# Side-chain replacements in a minibinder against a polyketide cyclase

The starting design is a 71-residue minibinder that sets two helices, a strand and nearby loops against a mostly helical patch of a polyketide cyclase from Actinomycetes.

Target sequence: MARLPDEVVAAIGRITIAAGDLELILAWIGADQAGGNAFEVLARPGEPVRAARGSVEFATPEYRQAYLPVVEIAAKLLAKRHAVVSAMWVSEAPDESERRWELLDDKTHVRQLVDPRALDELSRQLLEARNRLVAIVTAQLNNDPVPAP

Starting binder: SSELKLGDKTFANLEELKEWAQDRLLNDDFAAAVFGALVRRYGEDEARDILGDRFEEAKRIFEEAEREAAQ

In silico complex, binder last:
Amino acid sequence: MARLPDEVVAAIGRITIAAGDLELILAWIGADQAGGNAFEVLARPGEPVRAARGSVEFATPEYRQAYLPVVEIAAKLLAKRHAVVSAMWVSEAPDESERRWELLDDKTHVRQLVDPRALDELSRQLLEARNRLVAIVTAQLNNDPVPAP
Amino acid sequence: SSELKLGDKTFANLEELKEWAQDRLLNDDFAAAVFGALVRRYGEDEARDILGDRFEEAKRIFEEAEREAAQ
């Protein structure tokens, strides 16, 4: 019985960690307007993005303009994370030397060929989005100019 | 009339600021950002009063974050 290569499993792990970190900063941003705490936001799927979208509308225009594109990038990256972690992984190669791993999206049933480098690029993009949000939050708390893109 | 500010946030009183700040200390990234902002805005003595028993841990987390940023 074939199983996923160790390289792919490790890359999925890195995506999971990076996505969790990104969801946490989104939840913090979202909780600021709601008056709750970030853990309550994290308890609901999709809630960190939704809460952050709502909360950034109340920021001053300069910070709102910095937040909005990054929150939308984060939403797209988290959707890609969902596709990766919720997929059925299939292999249709006739032998091991030609085996290719594809993911089958659990909602659309579209198949995509998996490249470990593409998985690692997703984790880097998740981390980058998280770091940009942390920088904007820090600037906002200090009344500093928004960070350069 | 006795409003407290941190960045573009306004708190009605010290209790509200304390509750807000201490809730954010539950995560290292939040702790570093909040500690830095409080010390910059109010100074270390007032930040210690606001953060209470969590002050030393927040300071350690902030200093580690600063070292990582400096590389």

Every structure and binding outcome here is a computed prediction, not a measurement.

The binder's F30 rests on target L24, I25 and W28, while its W20 and A37 lie against target L141. Salt bridges link binder K9 and R24 to target D32, binder D29 to target R130, and binder R40 to target D144. Below, residues belong to the binder unless marked as the target's, and each variant is made from the incumbent, the best design so far.

## 1. R24W+F30L+R40K

Problem: How does predicted affinity change with R24W+F30L+R40K?

Solution: It rises, and this variant becomes the incumbent. On the first helix, W24 keeps target W28 but trades the salt bridge to target D32 for hydrophobic contact with target V137 and L141. On the second, the smaller L30 lets go of target L24, and K40 preserves the bridge to target D144. No single replacement can be given the credit.

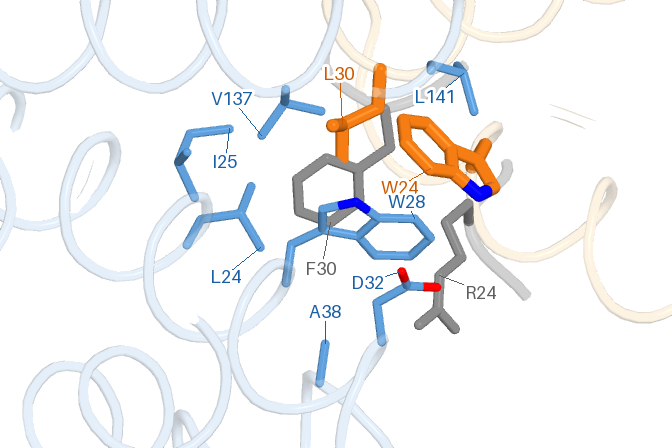
R24W and F30L near target I25, W28, D32 and L141, with old side chains gray, new ones orange and target residues blue. These views use one predicted model apiece and draw its polar contacts as dashes; the text follows the consensus of the predictions, so the two can differ.

## 2. L6F+W24V+A37L

Problem: If we make L6F+W24V+A37L, do we lose affinity?

Solution: Yes, predicted affinity falls sharply, and no reliable binding pose emerges. All three original residues touch target L141. Added bulk at 6 and 37 may crowd it, while valine lacks tryptophan's reach.

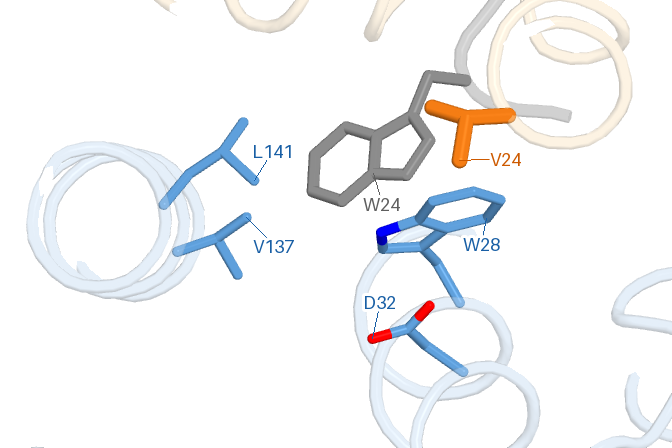
W24V laid onto the incumbent's pose, near target W28, V137 and L141.

## 3. E16A+W24H+N27S

Problem: What is the expected effect of E16A+W24H+N27S?

Solution: Binding is expected to diminish greatly, and the binder's placement becomes uncertain. E16 has no steady target contact, so the likelier causes are shrinking the ring at 24 and shortening loop residue N27, which leans on target L24.

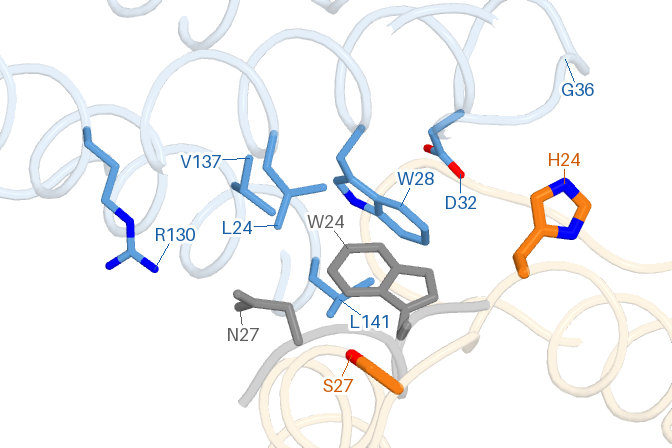
W24H and N27S overlaid on the incumbent's pose, beside target L24, W28 and V137.

## 4. A37M

Problem: After A37M, how well does this binder bind?

Solution: Far less well, by prediction, with no dependable pose. A37's methyl group sits against target L141, and methionine is probably too long for that gap, hydrophobic though it is.

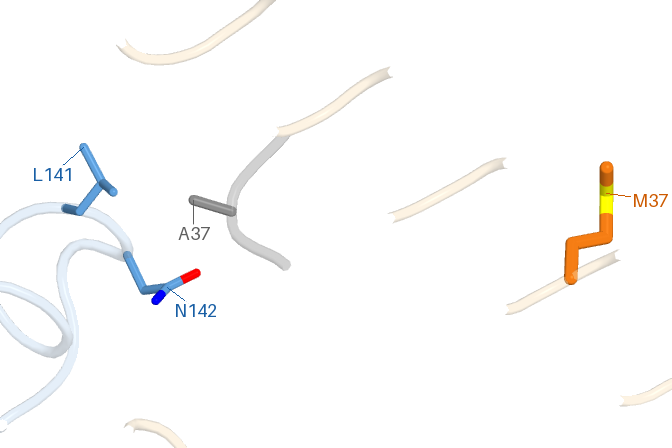
A37M placed on the incumbent's pose, facing target L141 and N142.

## 5. L6F+V34Y

Problem: Which way does affinity move with L6F+V34Y?

Solution: Steeply downward in the model, which cannot settle on a pose. L6 on the first strand and V34 on the second helix both meet target L141, where aromatic rings may not fit.

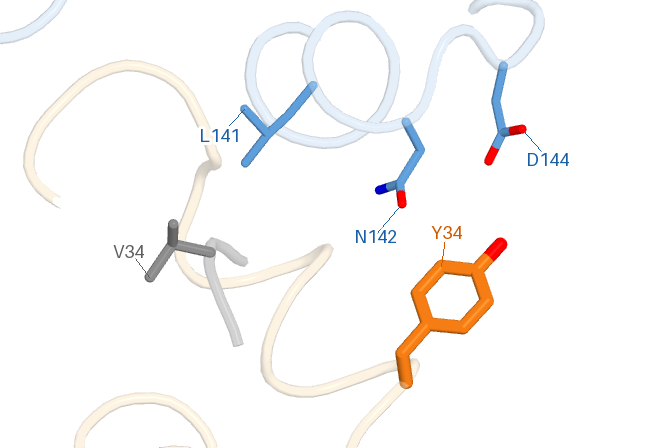
V34Y laid onto the incumbent's pose, near target L141, N142 and D144.

## 6. D8G

Problem: Would the D8G variant outcompete the incumbent?

Solution: No, it is predicted to lose badly, with no trustworthy pose. D8 hydrogen-bonds to target Q140 from a loop. Glycine removes the side chain and may also leave that loop too flexible.

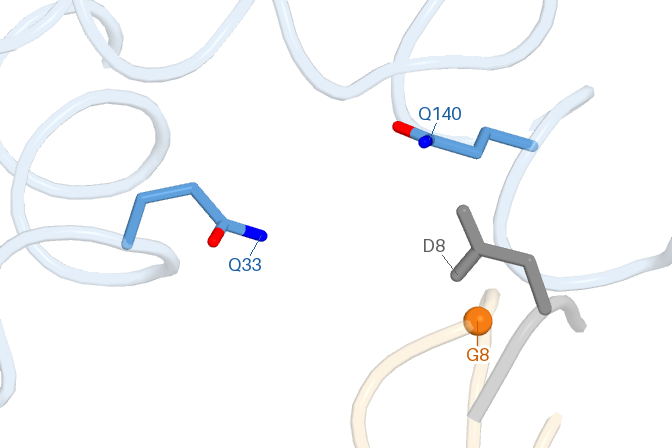
D8G beside target Q33 and Q140.

## 7. E19A

Problem: What happens to predicted affinity with E19A?

Solution: It rises, and E19A is carried forward. Neither side chain at this first-helix position steadily touches the target, though K9 gains contact with target L141. The benefit looks indirect, perhaps reflecting alanine's preference for helices.

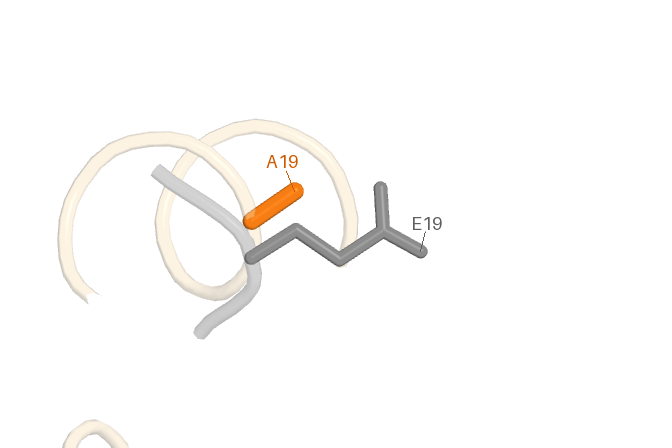
E19A, with no target residue close enough to draw.

## 8. K9H+W24D+A37L

Problem: Does K9H+W24D+A37L cost affinity?

Solution: Yes, computed affinity drops steeply and the pose is unresolved. Histidine probably weakens K9's salt bridge to target D32, aspartate at 24 brings a like charge near that same acid, and leucine at 37 may crowd target L141. Any of these could be responsible.

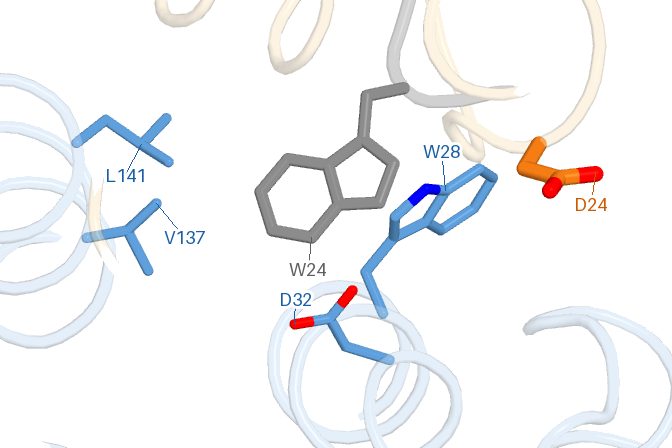
W24D overlaid on the incumbent's pose, near target W28, D32 and V137.

## 9. D23I+N27S

Problem: What should we expect from D23I+N27S?

Solution: Much weaker predicted binding, without a clear pose. In the incumbent, D23 only grazes target W28, and N27 brushes target L24 and I25. Such light contacts do not explain so large a loss.

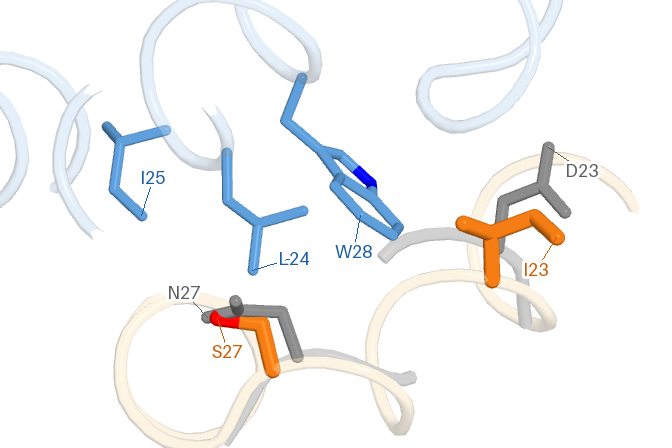
D23I and N27S placed on the incumbent's pose, beside target L24, I25 and W28.

## 10. L6H+A33V

Problem: How well does the binder hold on after L6H+A33V?

Solution: Far less well, the model suggests, and it finds no convincing pose. Histidine puts a polar ring near target L141, while valine may overfill the space where A33, on the second helix, meets target T138.

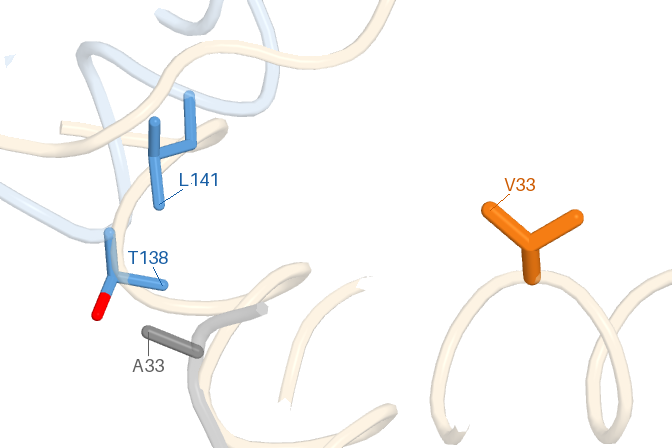
A33V laid onto the incumbent's pose, facing target T138 and L141.

## 11. K40R

Problem: In which direction does K40R move affinity?

Solution: Predicted affinity stays about where it is, so the incumbent keeps K40. Both side chains lie against target N142 and pair with target D144, suggesting that either positive group serves. D8 adds a hydrogen bond to target T60, to no evident benefit.

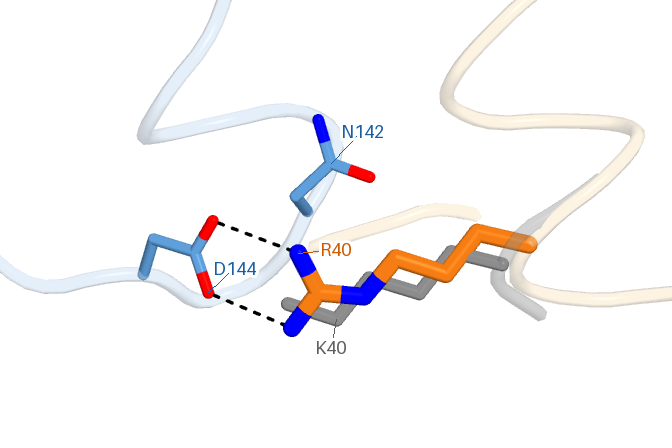
K40R beside target N142 and D144.

## 12. V34I

Problem: Would V34I beat the incumbent for the target?

Solution: No, it is predicted to lose by a wide margin. Isoleucine adds a carbon but, like valine, only skims target L141, while L26 gains contact with target F39. The contacts leave this loss unexplained.

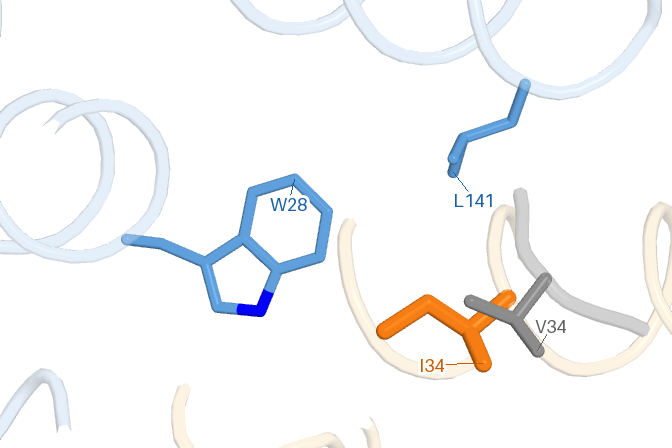
V34I near target W28 and L141.

## 13. L6V

Problem: How does predicted affinity respond to L6V?

Solution: It falls sharply, and the pose becomes unreliable. L6 touches target L141 only lightly here, so the shorter valine may instead disturb the binder's own packing beside the loop carrying G7 and D8.

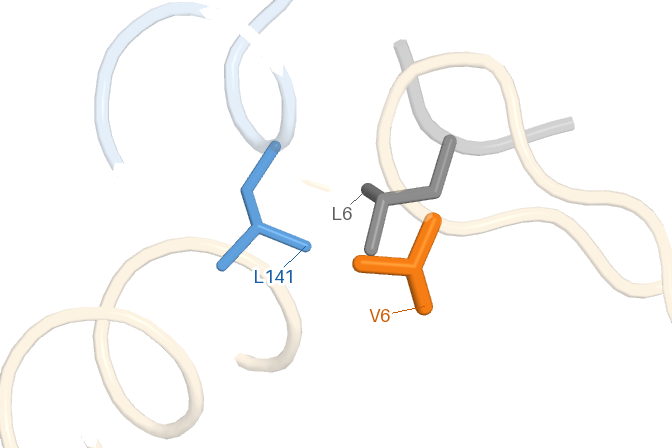
L6V next to target L141.

## 14. W24R+V34I

Problem: If we make W24R+V34I, do we lose affinity?

Solution: No, the predicted gain is large, and this variant becomes the incumbent. R24 restores the salt bridge to target D32 and both lies against and hydrogen-bonds to target W28. I34 and W20 now also pack against that tryptophan, though W20 leaves target L141, and L26 meets target L24 and F39.

V34I alone fares badly, so its effect may depend on position 24: perhaps removing the bulky W24 lets I34 reach target W28. No variant tests W24R alone.

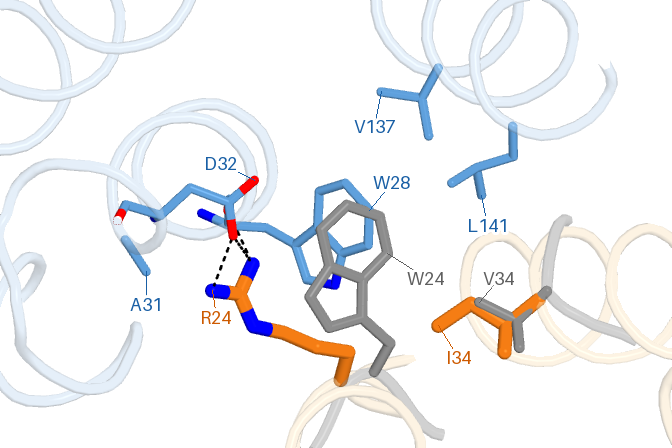
W24R and V34I among target W28, D32, V137 and L141.

## 15. L6F+R24E+L26I

Problem: What is L6F+R24E+L26I expected to do to binding?

Solution: It is expected to weaken it greatly, leaving no credible pose. Glutamate at 24 probably repels target D32. Isoleucine may also spoil loop residue L26's fit on target L24, W28 and F39, and phenylalanine adds bulk beside target L141.

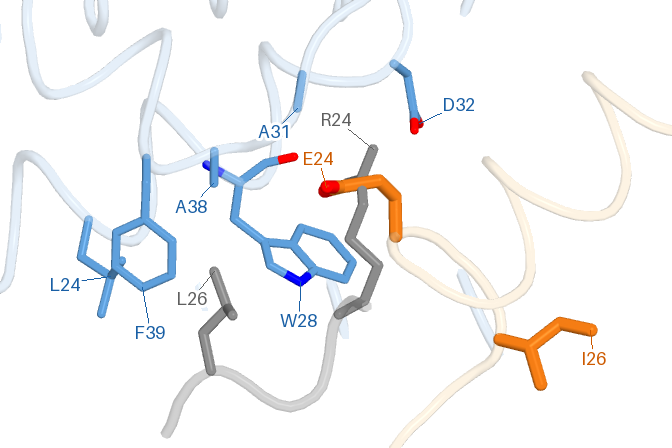
R24E and L26I overlaid on the incumbent's pose, near target L24, W28, D32 and F39.

## 16. R24I+A33T

Problem: After R24I+A33T, how well does the design bind?

Solution: Much less well, by prediction. I24 loses the salt bridge to target D32 and scarcely reaches target W28. W20's hydrogen bond to target D32 and K40's bridge to target D144 also disappear. New hydrogen bonds from T33 to target T138, and from D8's backbone to target Q140 and N143, apparently cannot compensate.

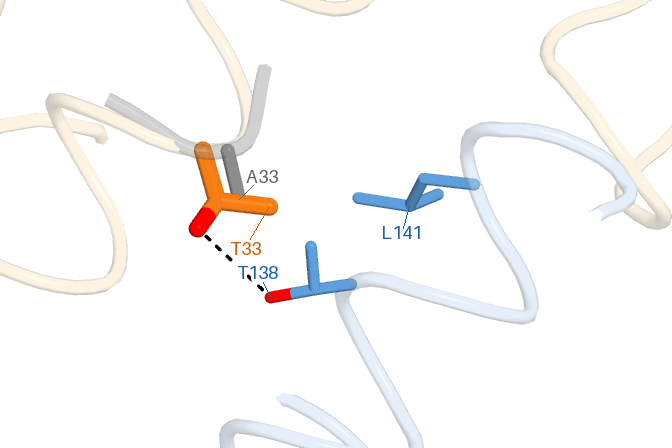
A33T beside target T138 and L141.

## What this target wants

The best design is variant 14, with far better predicted binding than the start. It carries E19A+F30L+V34I+R40K, with position 24 back at arginine.

Final binder: SSELKLGDKTFANLEELKAWAQDRLLNDDLAAAIFGALVKRYGEDEARDILGDRFEEAKRIFEEAEREAAQ

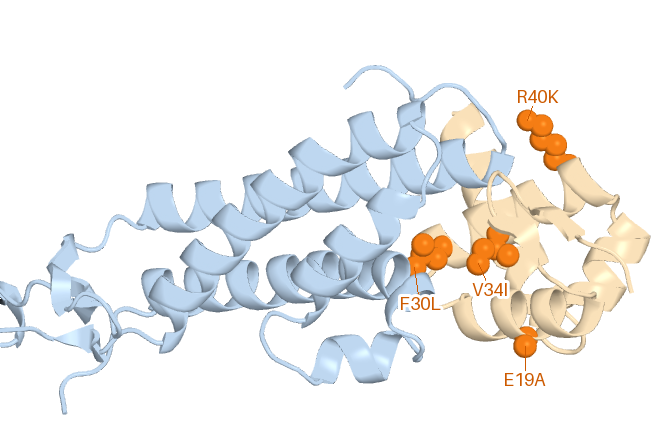
The final complex, target pale blue and binder pale orange, with side chains that differ from the start as orange spheres.

The predictions favor surrounding target W28 with hydrophobic side chains (W20, L26, L30 and I34) while matching the nearby charges: K9 and R24 for target D32, D29 for target R130, and lysine or arginine at 40 for target D144. Positions 24 and 34 are best chosen together, since isoleucine at 34 does well with R24 and poorly with W24.

Along target T138, Q140 and L141, they favor small alanines at 33 and 37, leucine at 6, and a loop that hydrogen-bonds through G7 and D8. Away from the interface, alanine is preferred to glutamate at 19.

The clearest things to avoid, each computed on its own, are a long side chain at 37, valine at 6 and glycine at 8. Acids at 24, rings at 6 and larger residues at 33 also look unfavorable, though they appear only alongside other replacements.